Editing an antibody Fv against a YbaB/EbfC family protein

The target was a YbaB/EbfC family DNA-binding protein from Mycobacteriales: MTEPAHFAGAAVSRSGLISVETTETGLPLSISVDPSELGRDPEQLARDIVRLCRQAANRAKLMRRAALTEVGVGEDIMKRLGLPTADAVALQEAAEEDEIGYDPGSWLRTAYE

The starting Fv, numbered sequentially along each of VH and VL, was: VH: QVQLVQSGAEVKKPGSSVKVSCKASGGTGPVSTDSWVRQAPGQGLEWMGWIVPSEGLINYAQKFQGRVIITADESSNTAYMELNSLKSEDTAVYYCAKKEVSVTFIGGHIPLASRDIWGQGTMVTVSS VL: DIVLTQTPLSLPVSLGDQASISCRSSQSLVHSDGNTFFHWYLQKPGQSPKLLIYKVSNRASGVPDRFSGSGSGTDFTLKISRVEAEDLGVYFCSQRGGPGRITFGAGTKLELK

Computed backbone of the complex, before any changes:
Amino acid sequence: MTEPAHFAGAAVSRSGLISVETTETGLPLSISVDPSELGRDPEQLARDIVRLCRQAANRAKLMRRAALTEVGVGEDIMKRLGLPTADAVALQEAAEEDEIGYDPGSWLRTAYE
Amino acid sequence: QVQLVQSGAEVKKPGSSVKVSCKASGGTGPVSTDSWVRQAPGQGLEWMGWIVPSEGLINYAQKFQGRVIITADESSNTAYMELNSLKSEDTAVYYCAKKEVSVTFIGGHIPLASRDIWGQGTMVTVSS
Amino acid sequence: DIVLTQTPLSLPVSLGDQASISCRSSQSLVHSDGNTFFHWYLQKPGQSPKLLIYKVSNRASGVPDRFSGSGSGTDFTLKISRVEAEDLGVYFCSQRGGPGRITFGAGTKLELK
């Protein structure tokens, strides 16, 4: 391979104990797991790694989208290339954090209801 | 540092073609655009088109559609512009320009850094 | 096609003067994502053009802070607070439309009185 033509993305677990780097398609380039995570339920650890790889892949796509925007590529071409918007990635990541049991604080919810 | 070196001046007859080269030396980002801009003597700048080699994307100015061919050879870091069916009005300095874009991911932010580099220009004179 | 009209076409100055150059677009340059792909270039005698200001108001690397860009929509201004000898040359405004088609203004020659 004479030159990498692909963007890479990275994601880190909330605890900082798991980190991944992937291509835009989610192909792992590196996975780092702190030894303390190896005592967990293997199925839960695997699900965390898969979630982080998805996040890393979407972040790589955002980098490619931003670069293409800078050189003047239109929205129609970006859609054909399968590049998500920043808003779509933010919404997906927020939804994924809710799945792992994040509690945003009940008092805030009461104040705005 | 990135430098762009263009091929030498050319004198051409009407009806012929010219192919100008632009070789980049130095660093690269994951995405770059090779643009071609010309300037007739005493006149302003006129964009001809660009290529994004990493994506295989090409965009030509409408005025030059059908007469200009922009290509790139990634193995030699060289872009090319070929202009066919030359007329005296095509007498100009032809510039290549490269915009290199790099990205950095920091805590959910995607900051971009870019460079805009121009070649020295290639004089093409079309005379009978 | 988007037309950029620069005024003045010639701007004689003394060193140390303030200078102001205007560029008007035939259409709004605000992109659907809120970006305005409007730029200023300087071409010194015998040299290639060099990027000075990008996206209305951002100075390119190495550009001194005596240069400032402003404007919105269709009206844009480049200001030089104190002209130096190295600032002499022709200033071009430039725009990039939705599909990445680029046009330039006719140029403003900044020259000594």
């Amino acid at each position: 391979m004479t030159e990498p033509a692909h963007f890479a993305g990275a994601a880190v677990s909330r605890s900082g104990l798991i980190s991944v780097e992937t291509t835009e398609t989610g192909l792992p380039l590196s996975i780092s797991v702190d030894p303390s995570e190896l005592g967990r339920d293997p199925e839960q650890l695997a699900r965390d790694i898969v979630r982080l790889c998805r996040q890393a892949a979407n972040r790589a796509k955002l980098m490619r989208r931003a670069a293409l925007t800078e050189v003047g590529v239109g929205e129609d071409i970006m859609k054909r290339l399968g590049l998500p918007t920043a808003d779509a990635v933010a919404l997906q990541e927020a939804a994924e954090e809710d799945e792992i049991g994040y509690d945003p604080g009940s008092w805030l919810r009461t104040a705005y209801e | 540092q990135v430098q762009l070196v263009q091929s030498g001046a050319e004198v051409k007859k009407p009806g012929s073609s010219v192919k100008v080269s632009c070789k980049a030396s130095g660093g690269t980002g994951p995405v770059s655009t090779d643009s071609w801009v010309r300037q007739a003597p005493g006149q302003g700048l006129e964009w001809m088109g660009w290529i994004v080699p990493s994506e295989g994307l090409i965009n030509y100015a409408q005025k030059f559609q059908g007469r200009v061919i922009i290509t790139a050879d990634e193995s030699s870091n060289t872009a090319y512009m070929e202009l066919n069916s030359l007329k005296s009005e095509d007498t100009a300095v032809y510039y290549c320009a490269k915009k290199e874009v790099s990205v950095t991911f920091i805590g959910g932010h995607i900051p971009l850094a870019s460079r805009d580099i121009w070649g020295q220009g290639t004089m093409v004179t079309v005379s009978s | 096609d988007i037309v950029l009209t620069q005024t003045p076409l010639s701007l004689p100055v003394s060193l140390g003067d303030q200078a102001s150059i205007s560029c008007r677009s035939s259409q709004s340059l605000v992109h659907s994502d809120g970006n305005t792909f409007f730029h200023w270039y300087l071409q010194k005698p015998g040299q290639s053009p060099k990027l000075l200001i990008y996206k209305v108001s951002n100075r390119a690397s190495g550009v001194p802070d005596r240069f400032s860009g402003s404007g919105s929509g269709t009206d844009f201004t480049l200001k030089i607070s104190r002209v130096e000898a190295e600032d002499l040359g022709v200033y071009f405004c430039s725009q990039r439309g939705g599909p990445g088609r680029i046009t330039f203004g006719a140029g403003t020659k900044l020259e000594l009185k």

Every structure and binding effect described here was computed, and none was measured.

The first mutant combined VH E55D in CDR-H2 with VH L112V in CDR-H3, and predicted binding was greatly improved. The shorter aspartate kept the salt bridge to target R64 but gave up packing against target L68, while the side chain at VH 112 moved from target A66 to E70. The pose shifted too: VH V31 reached target L68, VH V103 reached target A67, and VH S114 formed a hydrogen bond to target E70. Shorter side chains may have let the antibody settle more snugly against the target helix, though neither edit could be credited alone. This mutant became the parent, the design on which further edits were made.

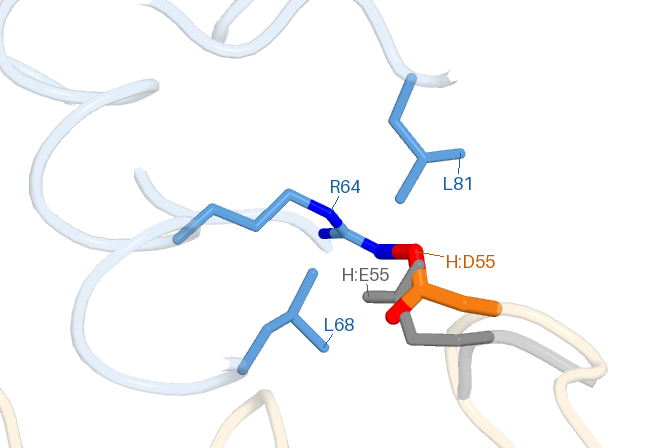
VH E55D is shown with target R64, L68 and L81, with the old side chain in gray, the new one in orange and target residues in blue. In every panel, a dashed line is a polar contact in that particular model; some don't hold up in repeat predictions, and the text doesn't count them.

VH V103F, in CDR-H3, was predicted to destabilize the complex severely. The valine had rested against target F7, M63 and A67, whereas the mutant could not be placed reliably on the target. A phenyl ring suits such nonpolar neighbors chemically, so its bulk was the likelier problem. The edit was dropped.

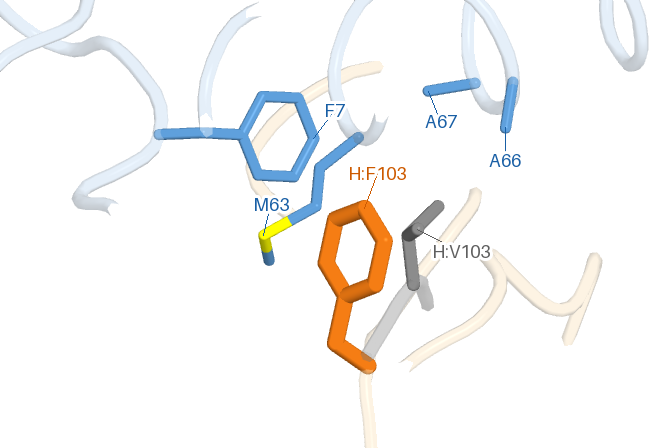
VH V103F is laid onto the parent's pose beside target F7, M63, A66 and A67.

With VH L57I in CDR-H2, predicted binding was essentially unchanged. Isoleucine touched target V73 and I77 just as leucine had, and VH W50 picked up a contact with target G72. This hydrophobic patch seemed indifferent to where the side chain branched, and the parent kept its leucine.

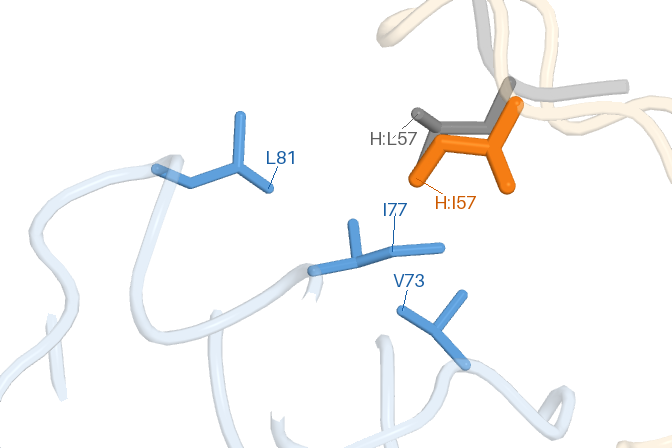
VH L57I is shown with target V73, I77 and L81.

The CDR-H3 mutant VH V112Y underperformed badly in silico. Valine had packed against target E70, which the tyrosine only grazed. VH S114 also lost its hydrogen bond to that glutamate, while VL F37 gained a contact with it. The large ring probably could not fit where a compact aliphatic group had sat, and valine stayed.

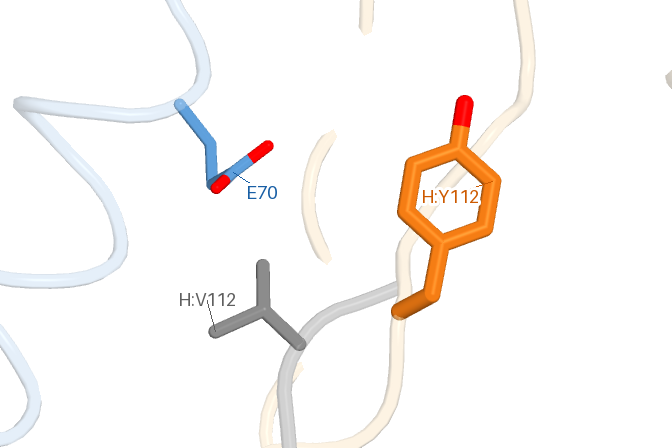
VH V112Y is shown near target E70, with the parent laid onto the mutant's pose.

Pairing VH L57I with VH V112I left the modelled interaction about as strong as the parent's. Both positions kept their target partners, V73 and I77 for the first and E70 for the second. VH W50 gained contact with target G72, and VH V101 with target V71. The hydrogen bond from VH S114 to target E70 disappeared again, this time at no net cost, suggesting that its loss alone had not explained the tyrosine result. Neither edit was kept.

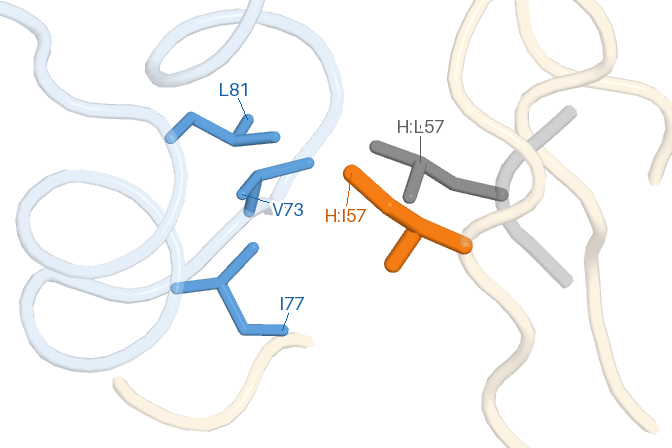
The VH L57I edit of this pair is shown beside target V73, I77 and L81.

VH F105M, also in CDR-H3, was predicted to weaken binding sharply. The phenylalanine had lain against target R59 and M63, and with methionine no trustworthy pose emerged. A flat, rigid ring can cover both a methionine and the aliphatic stem of an arginine, a job that a flexible chain may have done poorly. The parent was retained.

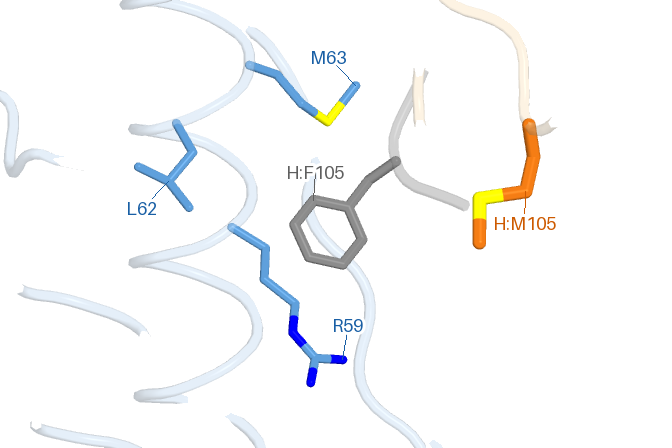
VH F105M is laid onto the parent's pose next to target R59, L62 and M63.

With VH V103A, the modelled interaction got stronger. Alanine held on to target F7 and M63 but no longer reached A67. Nearby, VH I110 and V112 both gained packing against target A66, and VL F37 met target E70, although VH S114 lost its hydrogen bond there. Together with the phenylalanine result, this suggested a tight spot where a small residue let the rest of CDR-H3 approach the helix. The mutant became the new parent.

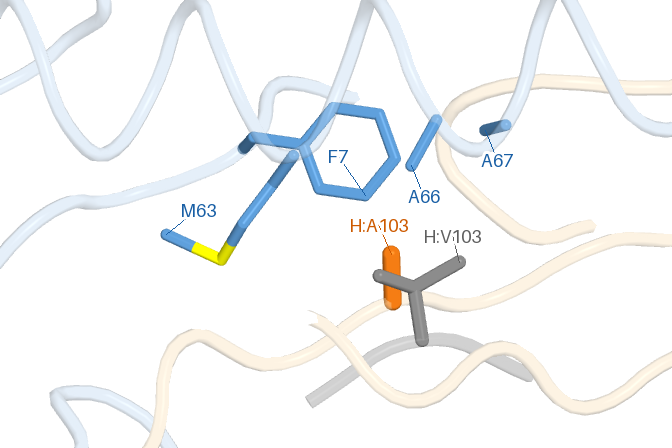
VH V103A is shown among target F7, M63, A66 and A67.

The next mutant carried VH V101L in CDR-H3 and VL R96S in CDR-L3, and it performed on a par with the parent in silico. Leucine kept the valine's contacts with target A67 and E70. The arginine had donated a hydrogen bond to the backbone of target T69 and packed against V71 and G72, whereas serine merely brushed target E70, V71 and G72. Elsewhere, VH V31 traded target V71 for R64, VH D55 reached target L81, and VH V112 reached target A67. Gains and losses may have cancelled, and neither edit was carried forward.

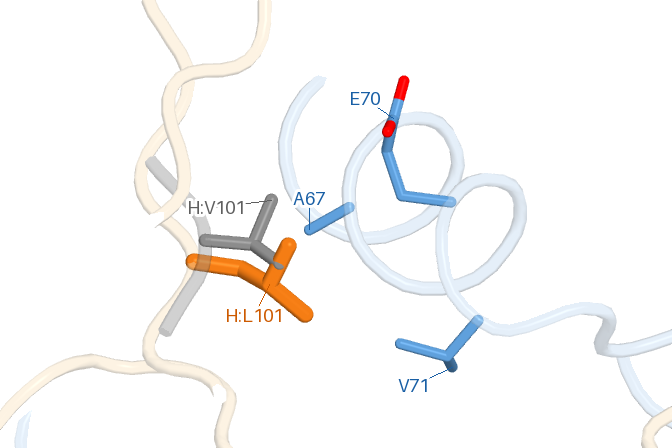
VH V101L is shown with target A67, E70 and V71.

Two CDR-H2 edits, VH S54T and L57P, together reduced predicted binding. Threonine packed against target R64 and hydrogen-bonded to it, where serine had hardly made contact. Proline kept target I77 but exchanged V73 for L81. The pose moved, bringing VH E74 to target P4, VH K99 to target V71 and VL F37 to target G72. Meanwhile VH V31 lost target V71, and VL R96 lost its bond to the target T69 backbone. Proline's constrained backbone may have disturbed the fit, but the two edits were not separated. A new hydrogen bond had not been enough, and both were discarded.

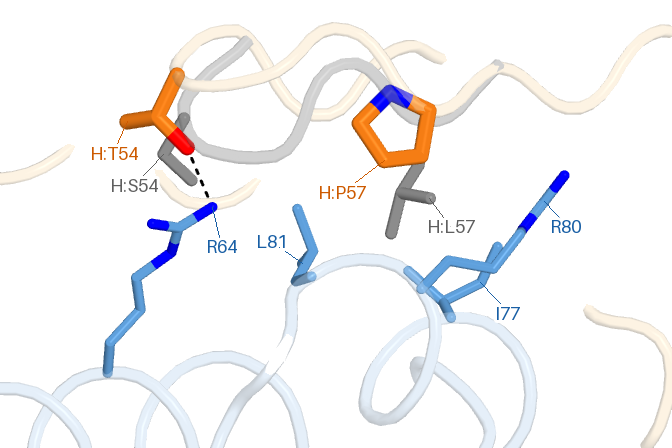
VH L57P and S54T are shown with target R64, I77, R80 and L81, with the parent laid onto the mutant's pose.

VH I110V, in CDR-H3, was predicted to stabilize the complex. Valine touched the same target residues as isoleucine, L62, M63 and A66, so the contacts did not explain the gain. One possibility was that removing a single carbon eased crowding against the helix while preserving hydrophobic packing. The edit joined the parent.

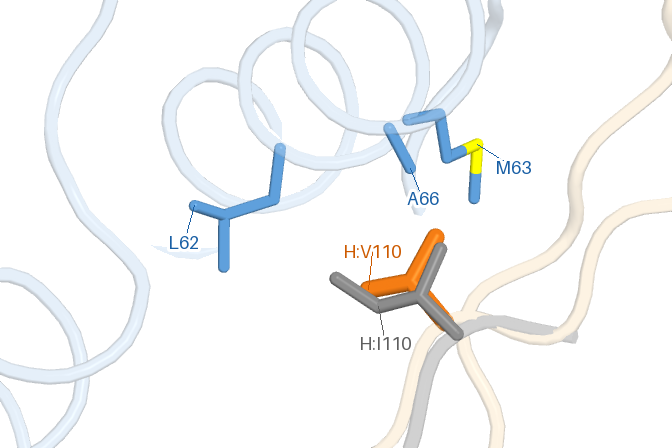
VH I110V is shown against target L62, M63 and A66.

VH L57I, made on this updated parent, neither strengthened nor weakened predicted binding appreciably. Either isomer packed against target V73 and I77, so the intervening CDR-H3 edits had apparently not altered this patch's tolerance. Leucine remained.

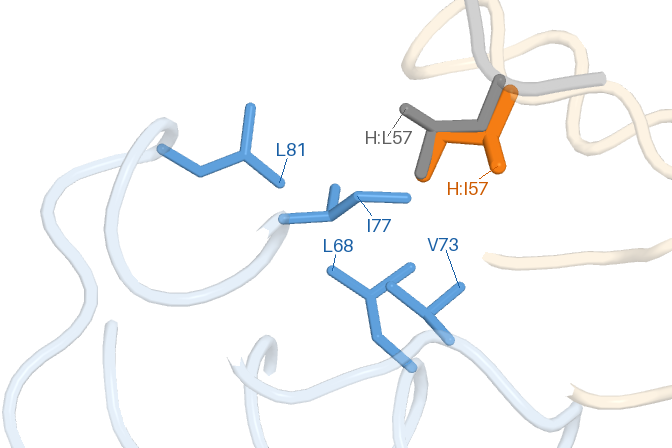
VH L57I is shown with target L68, V73, I77 and L81.

Predicted binding was about the same after VH A113S in CDR-H3. Neither alanine nor serine made a persistent contact with the target, so the added hydroxyl presumably had no partner there. The edit was not adopted.

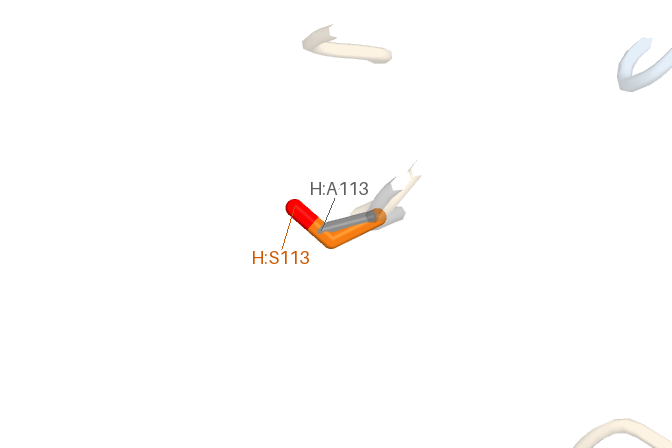
VH A113S is shown with no target residue near enough to be drawn.

VH D55E combined with VL R96L roughly matched the parent in silico. Glutamate formed the salt bridge to target R64 and packed against target L68, as aspartate also did in this parent. Leucine preserved the arginine's packing against target V71 and G72 but could not hydrogen-bond to the target T69 backbone. Unless the edits offset each other, neither the acid's length nor that bond mattered much here. The parent stayed as it was.

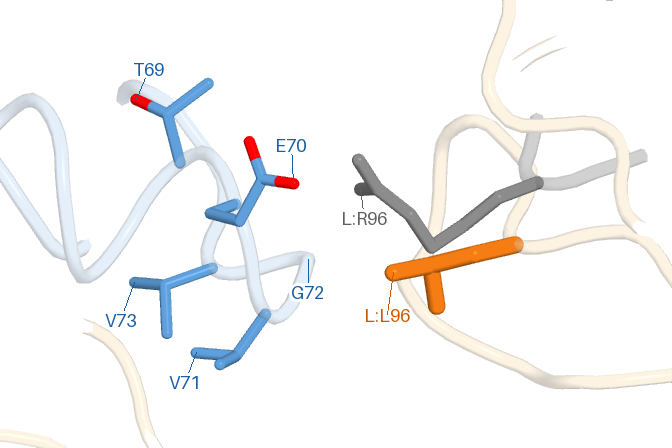
VL R96L is shown beside target T69, E70, V71, G72 and V73.

When VH L57V was combined with VH F105L, the modelled interaction got much weaker. In the parent, VH L57 had contacted target V73 and I77, and VH F105 had covered target R59, L62 and M63. The mutant gave no dependable pose for comparison. Losing the ring was a plausible cause, given the methionine result, but the shorter residue at VH 57 may also have contributed. Both edits were rejected.

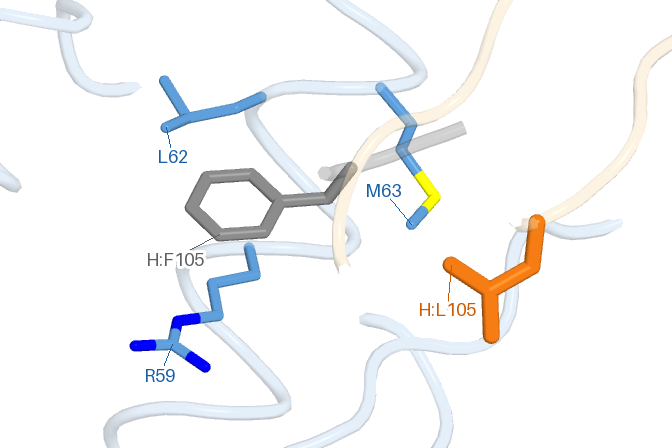
VH F105L is laid onto the parent's pose alongside target R59, L62 and M63.

The best design overall carried VH E55D, V103A, I110V and L112V, with VL unchanged. It far outperformed the starting Fv in silico, and its interface was predicted with moderate confidence.

Its sequence was: VH: QVQLVQSGAEVKKPGSSVKVSCKASGGTGPVSTDSWVRQAPGQGLEWMGWIVPSDGLINYAQKFQGRVIITADESSNTAYMELNSLKSEDTAVYYCAKKEVSATFIGGHVPVASRDIWGQGTMVTVSS VL: DIVLTQTPLSLPVSLGDQASISCRSSQSLVHSDGNTFFHWYLQKPGQSPKLLIYKVSNRASGVPDRFSGSGSGTDFTLKISRVEAEDLGVYFCSQRGGPGRITFGAGTKLELK

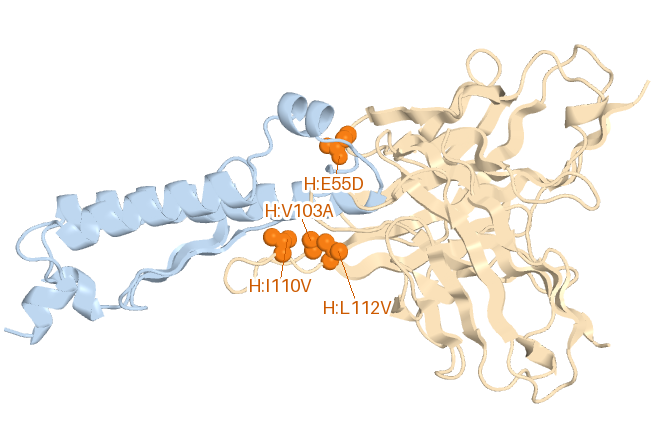
The whole final complex is shown with the target in pale blue, the binder in pale orange and the side chains that differ from the start as orange spheres.

The predictions favored a binder that laid compact nonpolar CDR-H3 side chains along the target helix from R59 to V71. That meant alanine at VH 103 against target F7 and M63, valine at VH 110 against target L62, M63 and A66, and valine or isoleucine at VH 112 near target A66 and E70. The exception was VH 105, where the phenylalanine ring was preferred over target R59, L62 and M63.

Around this core, the favored designs had an acid at VH 55 facing target R64, and leucine or isoleucine at VH 57 against target V73 and I77. VH P30, V31 and T33 and VL F37 added packing, and VL K55 formed a salt bridge with target E70, though none of these was edited. VH 101, VH 113 and VL 96 appeared tolerant of the edits tried. The predictions argued against aromatic bulk at VH 103 or 112, against removing the ring at VH 105 and, more tentatively, against proline at VH 57, which was tried only alongside VH S54T.